Minibinder design against a DUF4440 domain-containing protein from Catenulispora

Target sequence: MGSEHPDKSVQAVFKAMSEAWAAPDATEFVACYTDDATVIGPGIYLRGREDISRSMAAAFAGPLKDSSRPHSVQAVRFLPGGTAIVVTRSATILPGEAVASPDRQHLVTWLLTRHDGGWLVEANHMCQA

Starting binder: SALENYAEIAKFYEKNGGDVLKLALFLRKNPDALAALTWLGFLRAFVASFIDQVKDEKDVDKIDKDSPEYKEFKKRAKKFLKWYEKYVKKLLE

Predicted complex (target, then binder):
Amino acid sequence: MGSEHPDKSVQAVFKAMSEAWAAPDATEFVACYTDDATVIGPGIYLRGREDISRSMAAAFAGPLKDSSRPHSVQAVRFLPGGTAIVVTRSATILPGEAVASPDRQHLVTWLLTRHDGGWLVEANHMCQA
Amino acid sequence: SALENYAEIAKFYEKNGGDVLKLALFLRKNPDALAALTWLGFLRAFVASFIDQVKDEKDVDKIDKDSPEYKEFKKRAKKFLKWYEKYVKKLLE
């Protein structure tokens, strides 16, 4: 009898990242990334867990405190070798906003890799949506 | 990196005595720095529009320093600097 291991599905990764953001919890946020993961966007280039964690901890302590960052999955492609390409529409909603302003709405490509127990982010690249 | 963009902005702002019109010109010329502040939510759409109005040094003398846009940009620049000094500067040392 094979039991179905708790599998951190693609959707579960985005849920975990959103929850860590809203907490906010930089340690749990960075746990969604591989050791050498990269985050790239306008004005942003973060390399590895240490860079991601310290940059997000600073942001969570100030301007992003009490913000949320929902992700809306637009597409998922599974590739050989335990890799997935995901496209999301993602936005940062600041305290007091019903919706994010356009300059904080993003179209994001994610590269995910499969590990024991689920998926981790290897890279993402975001642009203004 | 994002931290380096924040440091560049903070250093420029302090070096120029907190002159937010010079900061607006700097951000106009440095789109990665502008994007980094936008990511953090220090800019709102109307503040970005204000930065677009300050195209060169000649425009600086025409800006109404009593306008809501000027006051809001100044307020946000001060907030950015306080945050940078408290949380970011030590990460770069």

All structures and outcomes here are computed rather than measured, with each effect resting on the score of a predicted interface.

1. The starting binder, our first template, receives asparagine in place of Asp32, which grazes target Gly43, and lysine in place of Ala35, which rests on target Pro42. The variant is inferior by the score. Both contacts persist, so they do not explain the decline.

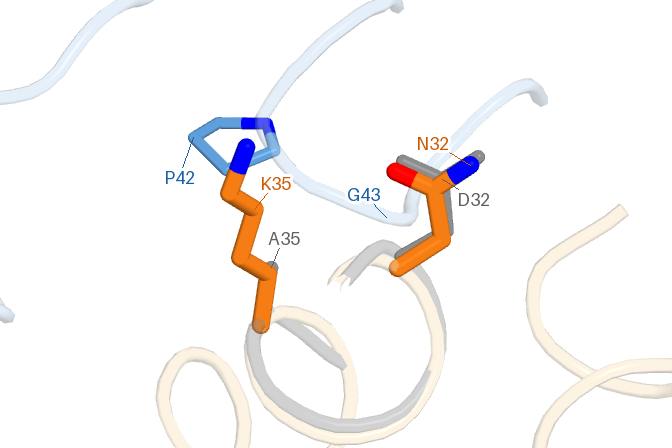
Lysine at 35 and asparagine at 32 near target Pro42 and Gly43, with old side chains gray, new ones orange and target residues blue. Throughout, dashed lines are the polar contacts of just the one model drawn; the text goes by what most predictions agree on, which may be fewer bonds.

2. Leucine goes in place of both Ala2, which skims target Gly43, Tyr45 and Leu46, and Ala33, which has no stable target contact. By the score this is superior, and it becomes the template. Leu2 packs against target Leu46, while Leu33 stays clear and binder Ala36 loses its contact with Gly43. The new hydrophobic contact is the likelier cause, though the replacements are not separated.

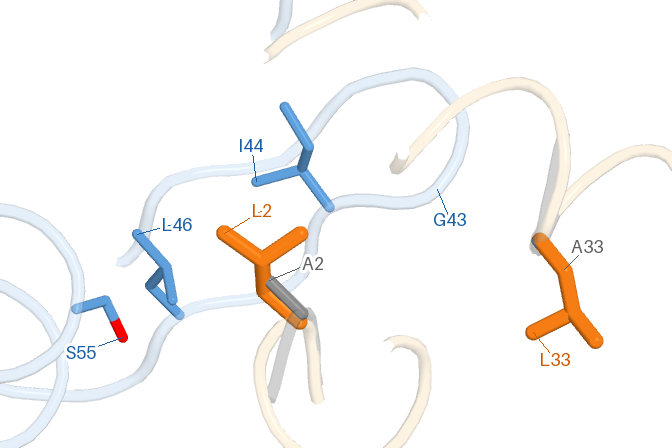
Leucines at 2 and 33, with target Gly43, Ile44, Leu46 and Ser55.

3. Next come tyrosine in place of Leu3, which lies against target Arg54 and Ser55, and leucine in place of Phe42, which lies against target Pro63. The result is far inferior by the score. Tyr3 keeps both partners and adds hydrogen bonds to Ser55, but Leu42 has no lasting contact. Losing the ring against the proline may cost more than those bonds return.

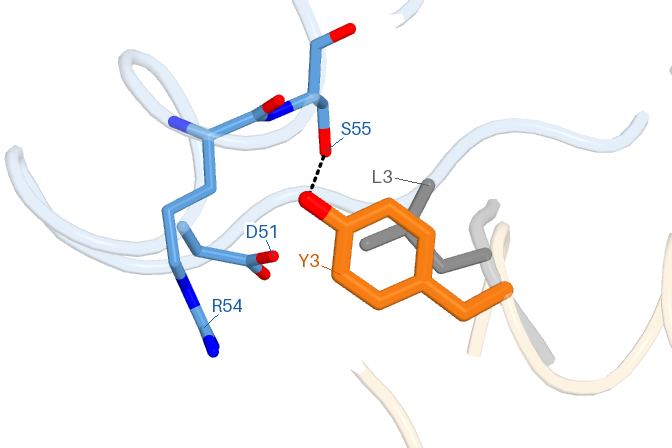
Tyrosine at 3 beside target Asp51, Arg54 and Ser55.

4. We try serine in place of Gly41, which brushes target Leu94 and Arg104, and lysine in place of Leu91, which packs against target Arg54 and hydrogen-bonds to it through the backbone. The score marks the pair as far inferior. No reliable binding pose emerges. The binder's loop may need glycine's flexibility, or the lysine may be repelled by Arg54.

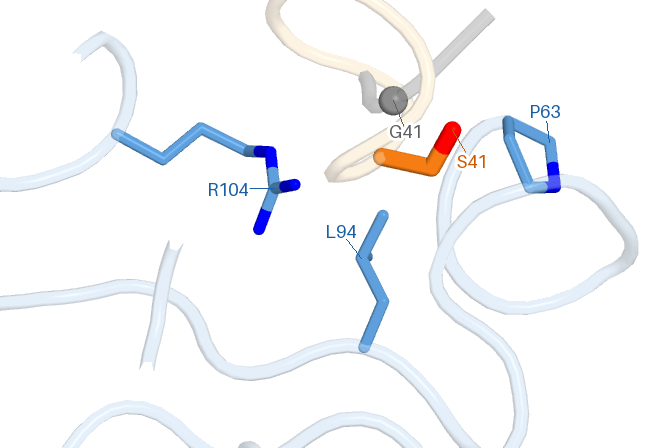
Serine at 41, overlaid on the template's pose, with target Pro63, Leu94 and Arg104.

5. This trial puts isoleucine in place of Thr38, which leans on target Asp103, and methionine in place of Leu43, which only grazes it. The score is essentially unchanged, and the template stays. Ile38 keeps the contact and Met43 drifts clear, suggesting that the threonine hydroxyl is dispensable.

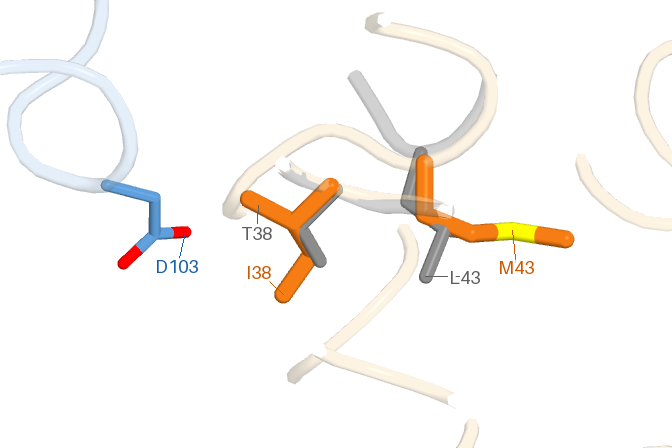
Isoleucine at 38 and methionine at 43, with target Asp103.

6. Valine goes in place of Leu2, which contacts target Leu46, and glutamine in place of Trp39, which contacts target Trp21 and Ile44. This variant is superior by the score and takes over as the template. Val2 packs against both Ile44 and Leu46. Gln39 sits on Pro42 and Ile44, hydrogen-bonding to His106 and the backbone of Asp103. Binder Ser1 also gains a hydrogen bond to target Asp51, and Ala36 returns to Gly43. An amide probably suits this partly polar pocket, but valine may share the credit.

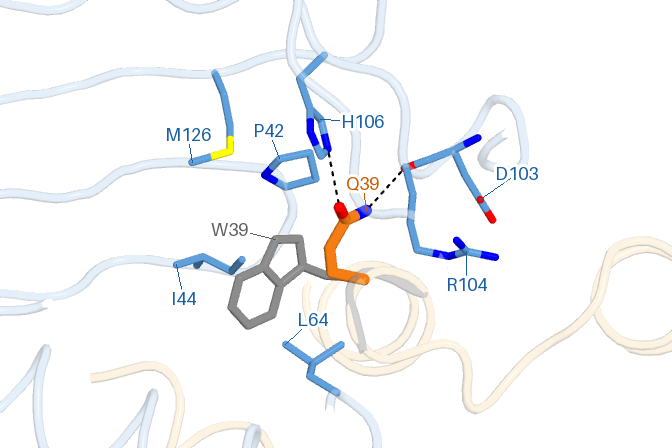
Glutamine at 39 among target Pro42, Ile44, Asp103 and His106.

7. We test glutamate in place of Gln39, the partner of target Asp103 and His106, and proline in place of Trp83, which covers target Ala58 and Pro63 and hydrogen-bonds to the Ala58 backbone. By the score the combination is far inferior. The binder's placement becomes uncertain. Glutamate would lose a hydrogen-bond donor and bring negative charge near Asp103, while proline would remove a large ring and strain the helix. Either could suffice.

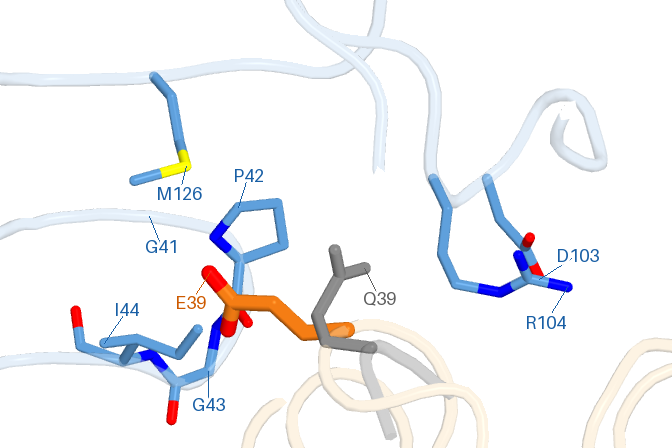
Glutamate at 39, overlaid on the template's pose, with target Pro42, Ile44, Asp103 and Arg104.

8. Here we have leucine in place of Asp32, at the edge of target Gly43, and asparagine in place of Ala35, on target Pro42. The score hardly moves, so neither is kept. Both contacts survive, and these positions seem to allow some variation.

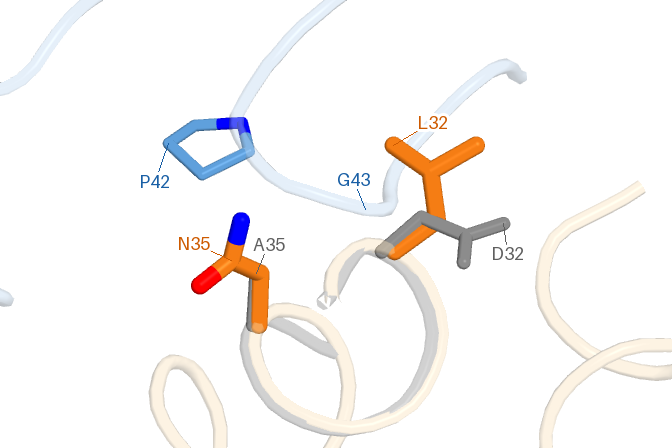
Asparagine at 35 and leucine at 32 near target Pro42 and Gly43.

9. Asparagine again goes in place of Ala35, on target Pro42, now with lysine in place of Arg44, which makes no consistent target contact. The variant is level with the template by the score and is set aside. Asn35 still meets Pro42 and Lys44 stays clear, so the interface has little reason to change.

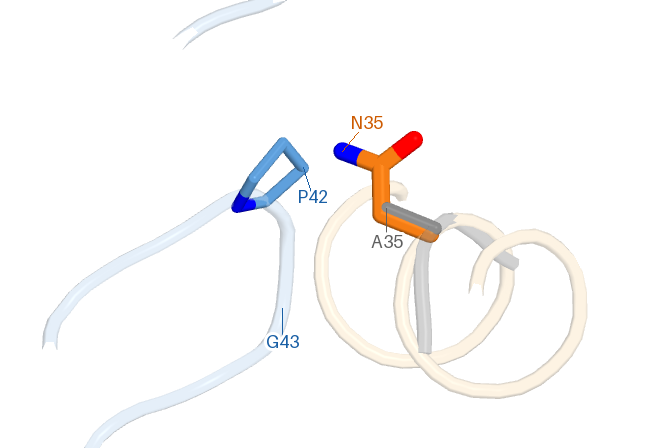
Asparagine at 35 beside target Pro42 and Gly43.

10. Lysine in place of Leu3, which lies on target Arg54 and Ser55, accompanies asparagine in place of Ala35, on target Pro42. This proves far inferior by the score. Lys3 trades its packing for a salt bridge to target Asp51, Asn35 now only skims Pro42, and binder Ala36 leaves Gly43. Since Asn35 is tolerated in trials 8 and 9, lysine is the probable culprit: an exposed salt bridge seems a poor exchange for leucine's packing.

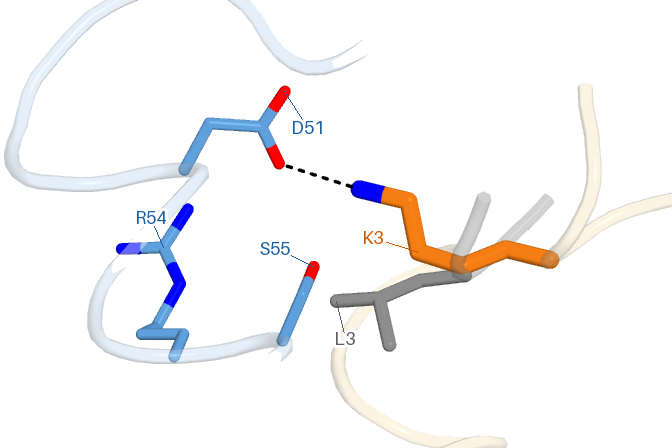
Lysine at 3 with target Asp51, Arg54 and Ser55.

11. The replacements are arginine in place of Val88, which brushes target Ala58, and proline in place of Leu91, the partner of target Arg54. The pair is far inferior by the score. The prediction settles on no dependable pose. Proline may distort the helix end that meets Arg54, and arginine may add repulsion there.

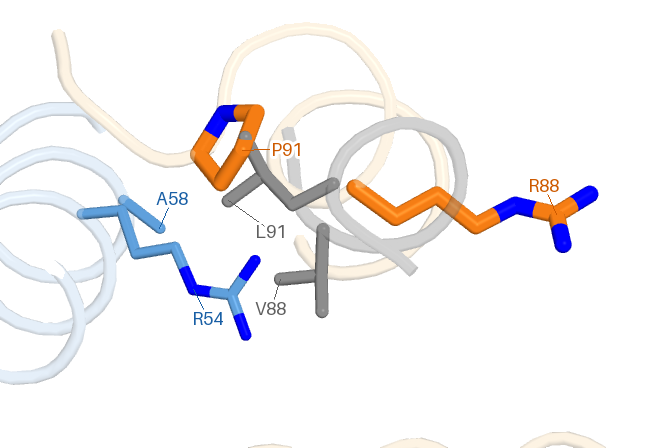
Proline at 91 and arginine at 88, overlaid on the template's pose, with target Arg54 and Ala58.

12. Alanine goes in place of Val2, which rests on target Ile44 and Leu46, and isoleucine in place of Thr38, on target Asp103. The score ranks this as inferior. Ala2 only skims the target strand, and binder Ser1 loses its bond to Asp51. Ile38 keeps its contact and adds a backbone hydrogen bond to target Arg104. Given its tolerance in trial 5, the likelier problem is that alanine is too small.

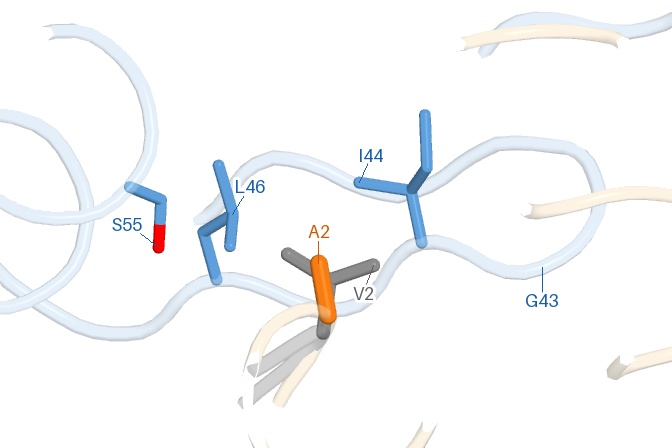
Alanine at 2 with target Gly43, Ile44, Leu46 and Ser55.

13. Phenylalanine goes in place of both Asn5, which hydrogen-bonds to the backbone of target Gly43, and Gln39, which bonds to target Asp103 and His106. The outcome is far inferior by the score. Phe5 packs against Gly43, and Phe39 against Ile44, His106 and Met126, but all those hydrogen bonds are gone. Packing apparently cannot make up for them, though the share of each position is unknown.

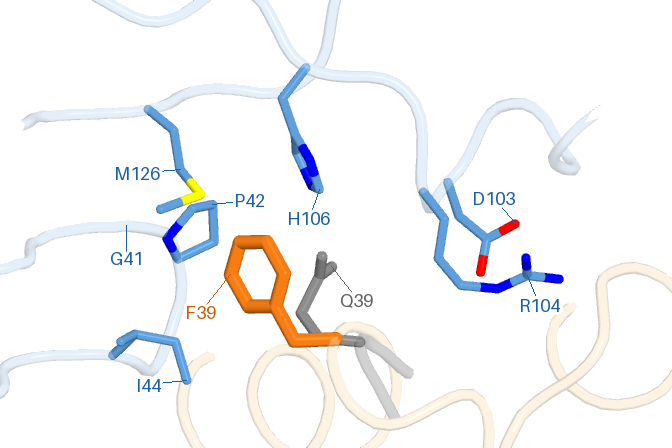
Phenylalanine at 39 among target Ile44, Asp103, His106 and Met126.

14. We put methionine in place of Val2, on target Ile44 and Leu46, and tyrosine in place of Trp83, on target Ala58 and Pro63. By the score, the variant is far inferior. Tyr83 keeps those partners and adds Gly62 and a hydrogen bond to the Ala59 backbone, but Met2 moves over to target Ser55. Binder Ser1, Thr38 and Tyr87 lose their contacts with Asp51, Asp103 and Ala58, respectively. Such scattered losses suggest that the whole binder shifts.

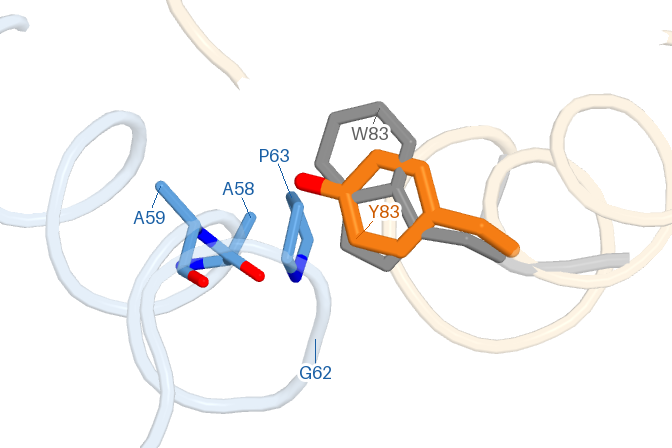
Tyrosine at 83 with target Ala58, Ala59, Gly62 and Pro63.

15. Isoleucine in place of Ala35, on target Pro42, comes with asparagine in place of Ala36, on target Gly43. This is inferior by the score. Both contacts remain, and binder Thr38 trades packing for a hydrogen bond with Asp103, but Ser1 and Asn5 lose their bonds to target Asp51 and Gly43. The added bulk may push the binder away from this loop.

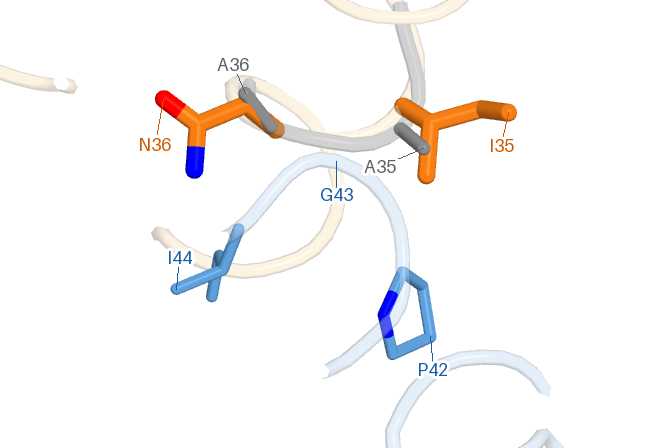
Asparagine at 36 and isoleucine at 35 with target Pro42, Gly43 and Ile44.

16. This trial has alanine in place of Gly41, near target Leu94 and Arg104, and leucine in place of Tyr87, which packs against target Ala58 and Ala61. The score finds it far inferior. The binder cannot be placed with confidence. As in trial 4, losing glycine may disturb the loop, but leucine may also cover the two alanines less well than a ring.

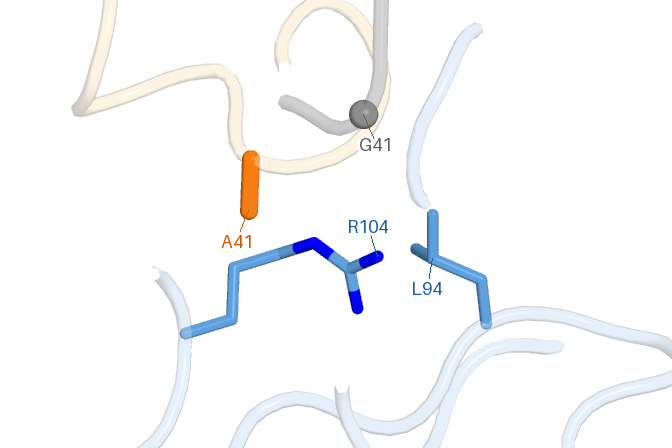
Alanine at 41, overlaid on the template's pose, with target Leu94 and Arg104.

The best design is the template from trial 6, carrying Val2, Leu33 and Gln39. It is far superior to the start by the score, and its interface is predicted with confidence.

Final binder: SVLENYAEIAKFYEKNGGDVLKLALFLRKNPDLLAALTQLGFLRAFVASFIDQVKDEKDVDKIDKDSPEYKEFKKRAKKFLKWYEKYVKKLLE

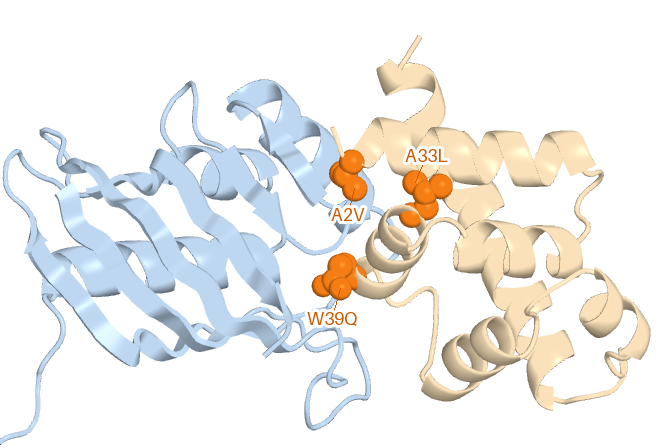
The final complex, with the target pale blue, the binder pale orange and side chains that differ from the start as orange spheres.

The predictions favor a compact hydrophobic side chain at binder position 2, against target Ile44 and Leu46, and leucine at 3, against Arg54 and Ser55. They favor glutamine at 39, where it can pack and also hydrogen-bond to Asp103 and His106, with Ser1 and Asn5 bonding to target Asp51 and Gly43. Binder Leu40, Phe42, Trp83 and Tyr87 supply broad nonpolar cover for the target stretch from Ala58 to Leu64, and Leu91 holds against Arg54.

The predictions also favor keeping binder Gly41 and modest side chains at 35 and 36, while 32, 38, 43 and 44 appear more forgiving. They argue against proline in the binder's last helix, positive charge near target Arg54, negative charge at binder position 39, and trading established packing for extra polar contacts. Because every trial pairs two replacements, these preferences for individual positions remain inferences.